# Designing a nanobody against integration host factor subunit alpha

The target is integration host factor subunit alpha from Buchnera aphidicola: MVLTKAEIAENLFEKLQLTKRDSKKFVEFFFEEMRNCLENGENVKLSGFGNFELKNKKERPGRNPKTGQNVLIKARRVVRFKAGQKLKKDIQRHLKYKK

The starting nanobody, numbered sequentially along its chain, is: QVQLVESGGGLVQPGGSLRLSCAASGSLYRGDILGWYRQAPGEQRESVASMLGSGPTVYADSVKGRFTISRDNAKNTVALQMNSLKPEDTAVYYCHAFRFGDEGDASYWGQGTQVTVSS

Predicted starting complex, target first:
């Protein structure tokens, strides 16, 4: 089973006595704020969870894998998620066996 | 820890207006969900209006177009402007703050302020 934005909104619906429509608005707003922050060049830090960090990749030479010709790989900005220490510890809690 | 105190309730005629205010004794975070709830005698508490930080606002269908929730960061307050009041709006109104936390969610309630709409 995979957690979705819709399932997150249903949890808020139950906790806040809001409609599912209204809870969805709040969840969507949260993710839109994260998107806007990253678009503006700022990292997103979620305490107790992890960081979404922007990385600037420099322009560099590359090779077209189909033709073998040299091409220019454009400078680009990417985003990476780095889990925080609490999250790393929490996901190990149910791992009872090592082989 | 946040303590919430409501004010601005009272008696008003149908069609009148009131402005409720909620003062917080601790810091309200930008990520808090702030809201107003109400409870009439013998009924369950119901959501009236909520907002996420300074972002989207939501309203119960029965109050849309008449009530407006707002936040004043400088005063550390949350307000509910109530226009075109009806007798069915009579209730105790509660301020509420919901906070997601690293170690669990937290819910803070005020003591309530009475609103009575009657001739």
């Amino acid at each position: 089973m995979v957690l979705t934005k819709a399932e997150i909104a249903e949890n808020l619906f139950e906790k806040l006595q809001l409609t599912k429509r209204d809870s969805k608005k709040f969840v969507e707003f949260f993710f839109e704020e994260m998107r806007n922050c990253l678009e503006n060049g700022e990292n997103v830090k979620l305490s107790g969870f992890g960081n979404f960090e922007l990385k600037n990749k420099k322009e560099r030479p590359g090779r077209n894998p189909k033709t073998g010709q040299n091409v220019l790989i454009k400078a680009r900005r990417v985003v990476r998620f780095k889990a925080g220490q609490k999250l790393k510890k929490d996901i190990q809690r149910h791992l009872k066996y090592k082989k | 820890q946040v303590q919430l105190v409501e004010s601005g309730g009272g008696l008003v005629q149908p069609g009148g207006s009131l402005r409720l205010s909620c003062a917080a004794s601790g810091s309200l975070y930008r990520g808090d969900i702030l809201g107003w709830y109400r409870q009439a005698p013998g009924e369950q508490r119901e959501s009236v209006a909520s907002m996420l930080g300074s972002g989207p606002t939501v309203y119960a269908d029965s109050v849309k177009g008449r009530f407006t929730i707002s936040r004043d960061n400088a005063k550390n307050t949350v307000a509910l402007q109530m226009n075109s009041l009806k007798p069915e709006d009579t209730a105790v109104y509660y301020c509420h703050a919901f906070r997601f936390g690293d170690e669990g969610d937290a819910s803070y309630w005020g003591q309530g302020t009475q609103v009575t709409v009657s001739s």

Every structure and outcome here is a computed prediction, not an experimental measurement.

## The binding loops and the target's helices

What happens when the nanobody takes R30I + P56Y + D102A together? The candidate ranks lower than the starting design and has no reliable pose. Originally, Arg30 in CDR1 makes no lasting contact, Pro56 in CDR2 rests on the target's Phe26 and Phe29, and Asp102 in CDR3 hydrogen-bonds to its Ser47. Disturbing either contact could matter, but no single substitution can be blamed.

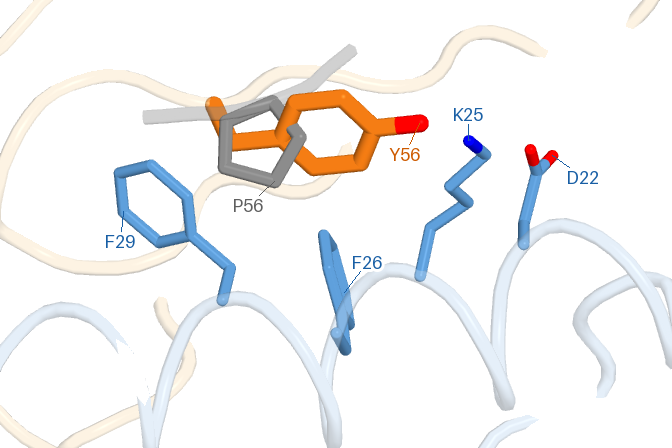
P56Y, with the old side chain in gray, the new one in orange, and target residues Asp22, Lys25, Phe26 and Phe29 in blue. Only one of the repeated predictions is pictured each time, with dashes for its possible hydrogen bonds; the text goes by what most predictions agree on, which may be fewer bonds.

Does F98Y in CDR3 make a difference? Predicted affinity stays about level, so Phe98 remains. Both rings lie against the target's Lys15 and Leu16, and the added hydroxyl finds no new partner.

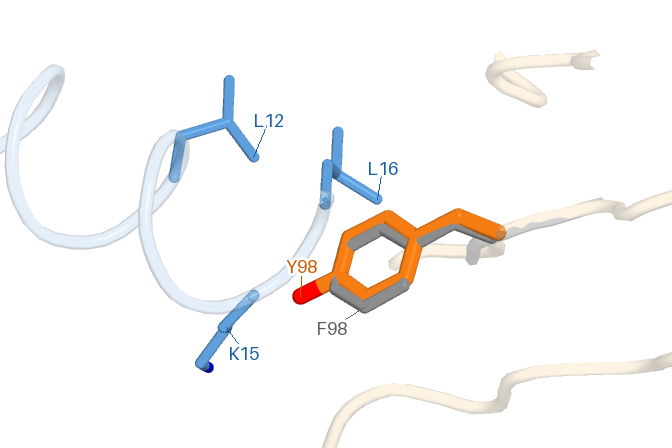
F98Y beside target residues Leu12, Lys15 and Leu16.

How does V58F in CDR2 fare? It is expected to be a much weaker binder. Val58 sits against the target's Asp22 and Phe26, whereas the phenylalanine version cannot be placed with confidence. The ring may be too bulky for this spot.

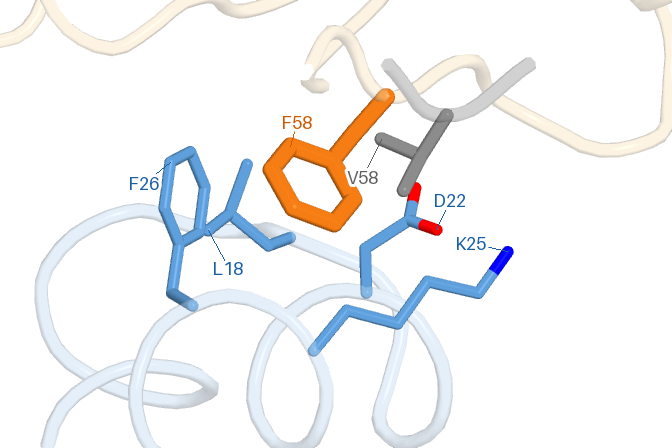
V58F with target residues Leu18, Asp22, Lys25 and Phe26.

And L52M, in the same loop? This candidate is predicted to bind more tightly and becomes the running best. Leu52 touches the target's Phe26 and Phe29, and the longer, more flexible methionine also reaches Phe30. The binder's Phe98 gains contact with target Leu12, and its Phe100 with target Phe30. Salt bridges from binder Asp61 to target Arg21 and from binder Asp105 to target Lys15 disappear, suggesting that the extra nonpolar packing outweighs them.

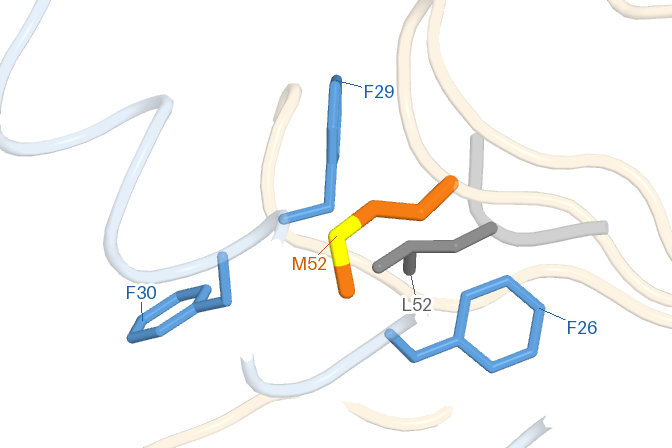
L52M next to the target's Phe26, Phe29 and Phe30.

What about I33N + G55D + P56K? The modelled interface deteriorates sharply, leaving no dependable pose. In the running best, Ile33 of CDR1 nestles against the target's Leu12, Leu16 and Phe26. In CDR2, Gly55 grazes target Phe29, and Pro56 meets Lys25, Phe26 and Phe29. Polar and charged groups probably suit this oily surface poorly, though their effects cannot be separated.

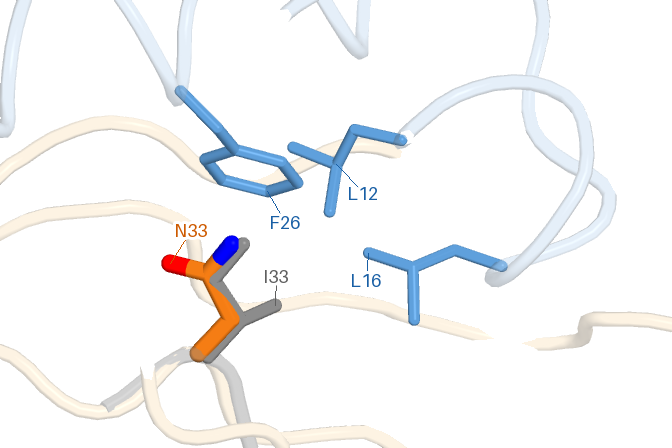
I33N, with the variant laid onto the earlier design's pose, near target Leu12, Leu16 and Phe26.

How does I33M do alone? Predicted affinity falls steeply. Isoleucine's contacts with target Leu12, Leu16 and Phe26 give way to an uncertain pose. Methionine is also nonpolar, so the site seems to need isoleucine's compact, branched shape as well as its hydrophobicity.

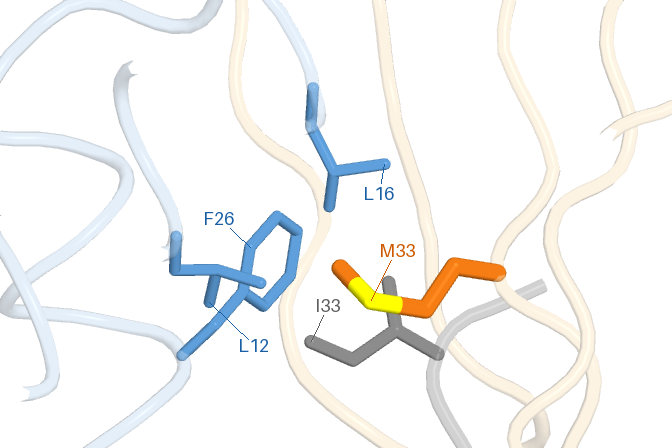
I33M among the target's Leu12, Leu16 and Phe26.

## CDR1 where helix meets strand

What does R30W do in CDR1? The candidate ranks higher and takes over as the running best. Arg30, which by now forms a salt bridge with the target's Glu42, is replaced by a tryptophan that lies against the target's Phe30, Glu33 and Met34. Covering this surface with a broad ring appears to be worth more than the charge pair, even though the binder's Glu103 ends up near the like-charged target Asp90.

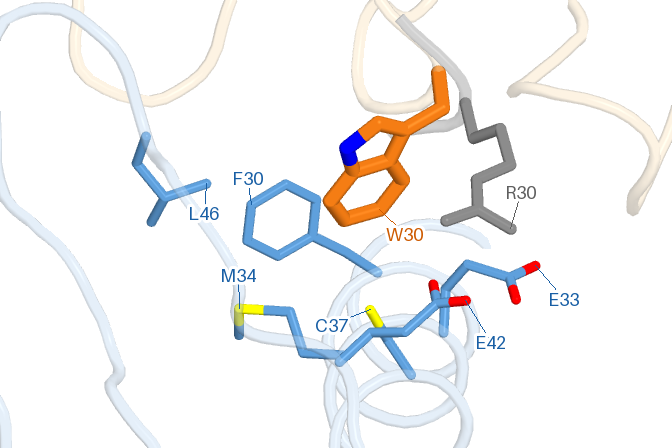
R30W with target residues Phe30, Glu33, Met34, Cys37, Glu42 and Leu46.

Does the neighboring Y29D matter? Predicted affinity hardly moves, and the substitution is set aside. Tyr29 has no stable partner, while Asp29 hydrogen-bonds to the target's Ser47, and the binder's Trp30 picks up target Leu46. The new bond may only repay the cost of drawing a carboxylate out of water.

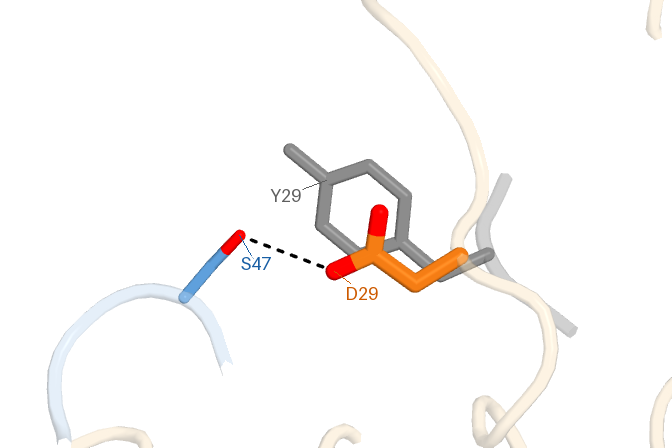
Y29D beside the target's Ser47.

## CDR2 and the aromatic patch

What comes of G55F? The candidate is predicted to bind far more weakly. Gly55 only brushes the target's Phe29, and with a ring in its place no convincing pose emerges. The loop may need glycine's backbone freedom, or may lack room for the side chain.

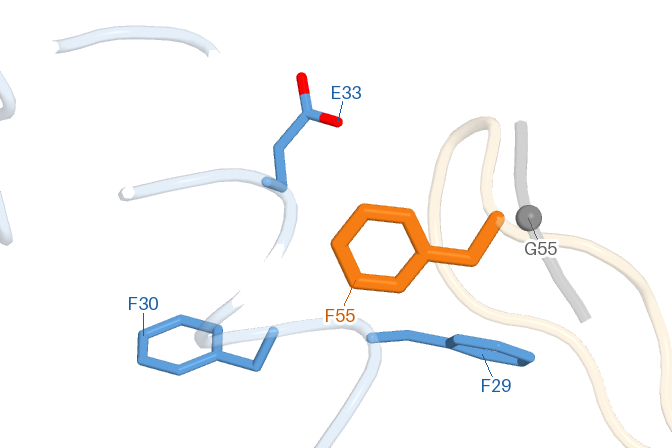
G55F near target residues Phe29, Phe30 and Glu33.

What about S50N, at the start of CDR2? It ranks about the same, so Ser50 stays. Serine touches the target's Phe26, and asparagine also reaches Leu18. A polar amide probably gains little from meeting a leucine.

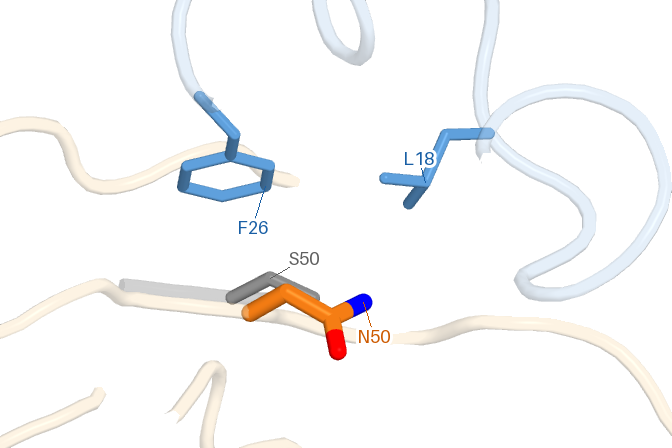
S50N with the target's Leu18 and Phe26.

How does P56A fare? The candidate is expected to be a far weaker binder, and its placement is uncertain. Pro56 rests on the target's Phe26 and Phe29 and restrains the loop's backbone. Alanine offers less surface and less rigidity, and either loss could explain the result.

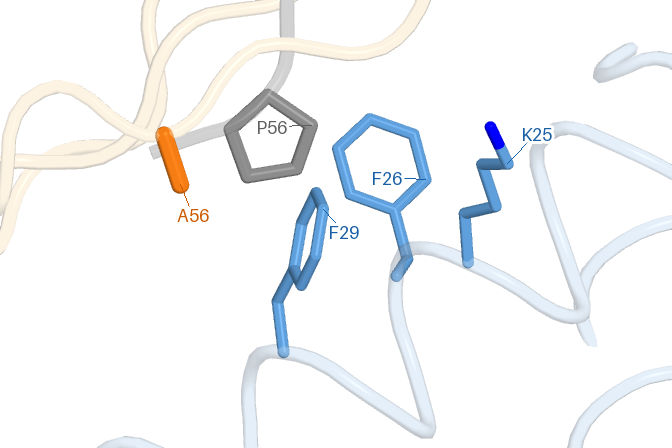
P56A alongside target residues Lys25, Phe26 and Phe29.

And G55N + P56G + F98L together? Predicted affinity drops a long way, with no trustworthy pose. The substitutions replace the glycine and proline beside target Phe29 and remove the ring that covers target Leu12, Lys15 and Leu16. Losing the proline could be enough, given P56A, but leucine's own effect is unknown.

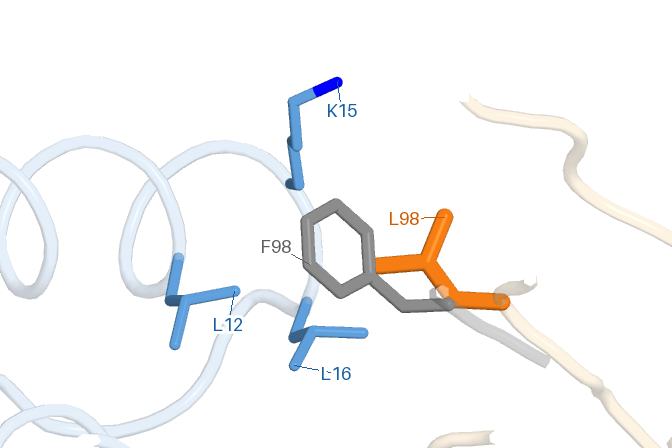
F98L against the target's Leu12, Lys15 and Leu16.

## CDR3, CDR1 and the surface around Leu46

What does Y29D + G101Y + D102T bring? The modelled interface improves, and all three substitutions pass into the running best. Unlike Tyr29, Asp29 engages the target's Ser47, hydrogen-bonding to its side chain and backbone. In CDR3, Gly101 only skims target Gly48, whereas Tyr101 lies on target Phe30 and Leu46. Asp102 no longer has a steady partner, but Thr102 settles against Gly48.

The binder's Trp30 also gains contact with the target's Val44 and Leu46 and a hydrogen bond to its Lys45 backbone. Since Y29D alone made little difference, the CDR3 pair probably contributes, but the credit cannot be divided.

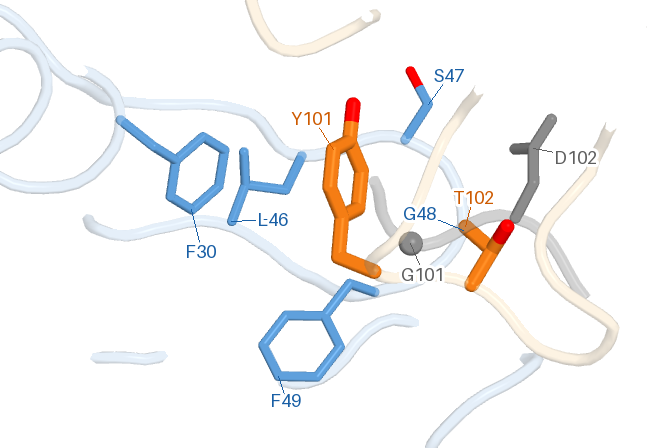
G101Y + D102T with target residues Phe30, Leu46, Ser47, Gly48 and Phe49.

## The target's leucines

What is the effect of F98D? This candidate ranks far lower and cannot be positioned reliably. Phe98 covers the target's Leu12, Lys15 and Leu16. Aspartate might in principle pair with the lysine, but it gives up the ring and puts a charge beside leucines. With tyrosine tolerated earlier, a large, mostly nonpolar face seems to be what counts.

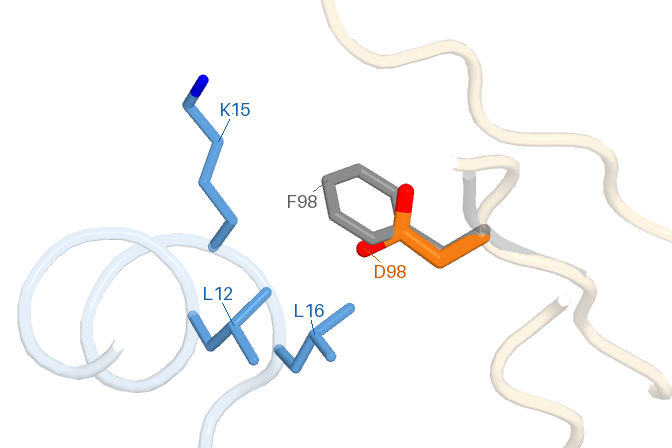
F98D, with the variant laid onto the earlier design's pose, near target Leu12, Lys15 and Leu16.

How about I33K? It is predicted to bind much more weakly, with no clear pose. Lysine brings a long, charged chain to where isoleucine meets the target's Leu12, Leu16 and Phe26. Burying that charge is probably costly, and the methionine result suggests that its shape is a poor match too.

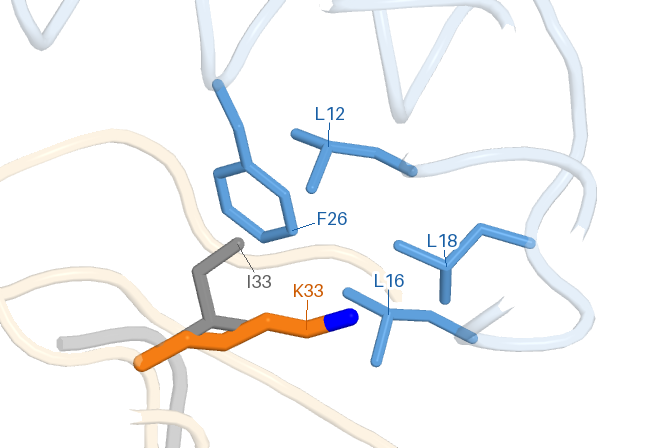
I33K, with the variant laid onto the earlier design's pose, among target Leu12, Leu16, Leu18 and Phe26.

What follows from Y101D? The modelled interface deteriorates badly. Tyr101 lies on the target's Phe30 and Leu46, while aspartate finds no lasting partner. The binder's Asp29 also loses its hold on target Ser47, and a new contact between binder Glu103 and target Lys86 does not compensate. The ring may both cover nonpolar surface and steady the neighboring contacts, although the added charge could be harmful in itself.

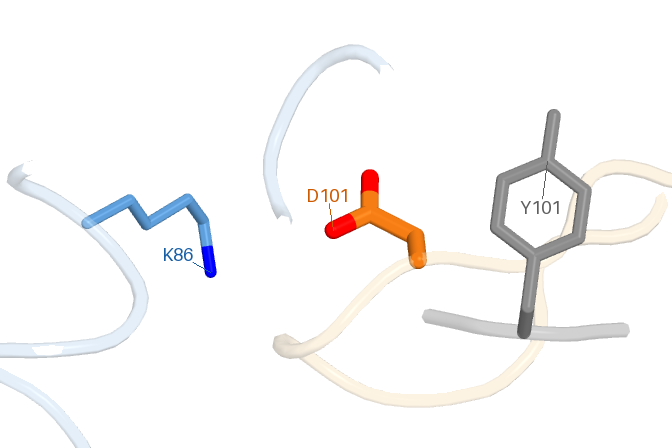
Y101D, with the old binder laid onto the new pose, and the target's Lys86.

## What this target wants

The overall best design carries Y29D + R30W + L52M + G101Y + D102T. It ranks far higher than the start, although its predicted interface is only moderately confident.

Its sequence is: QVQLVESGGGLVQPGGSLRLSCAASGSLDWGDILGWYRQAPGEQRESVASMMGSGPTVYADSVKGRFTISRDNAKNTVALQMNSLKPEDTAVYYCHAFRFYTEGDASYWGQGTQVTVSS

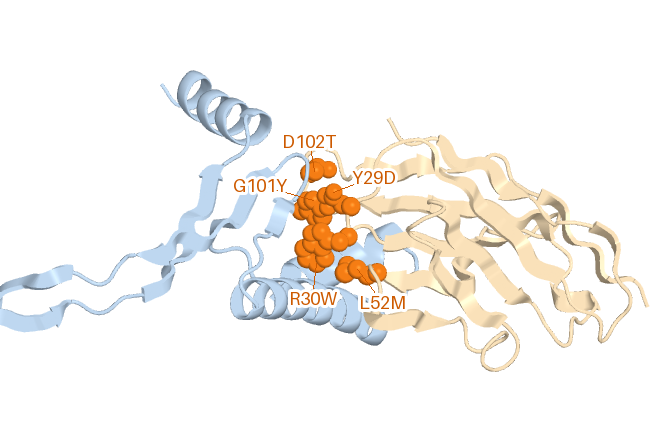
The final complex, with the target in pale blue, the binder in pale orange, and side chains that differ from the start as orange spheres.

The predictions favor close nonpolar coverage of the target's Leu12, Leu16, Phe26, Phe29 and Phe30, extending to Met34 and Leu46. On the binder, that means branched isoleucine at 33, flexible methionine at 52 and aromatic rings at 30, 98 and 101, with Phe100 packing alongside. In CDR2 they favor keeping Gly55, Pro56 and a compact side chain such as valine at 58, while position 50 accepts serine or asparagine.

Polar contacts appear to play a supporting role. The binder's Asp29 bonds to target Ser47, its Tyr37 to the target's Leu16 backbone, and its Glu103 and Asp105 pair with target Arg93 and Lys15. Yet an added hydrogen bond alone brings no clear predicted gain, and giving up salt bridges for packing can raise the ranking.

The models argue against charges at binder positions 33, 98 and 101, bulky rings at 55 and 58, and replacing Pro56. Even a nonpolar substitution needs the right shape: methionine is favored at 52 but strongly disfavored at 33.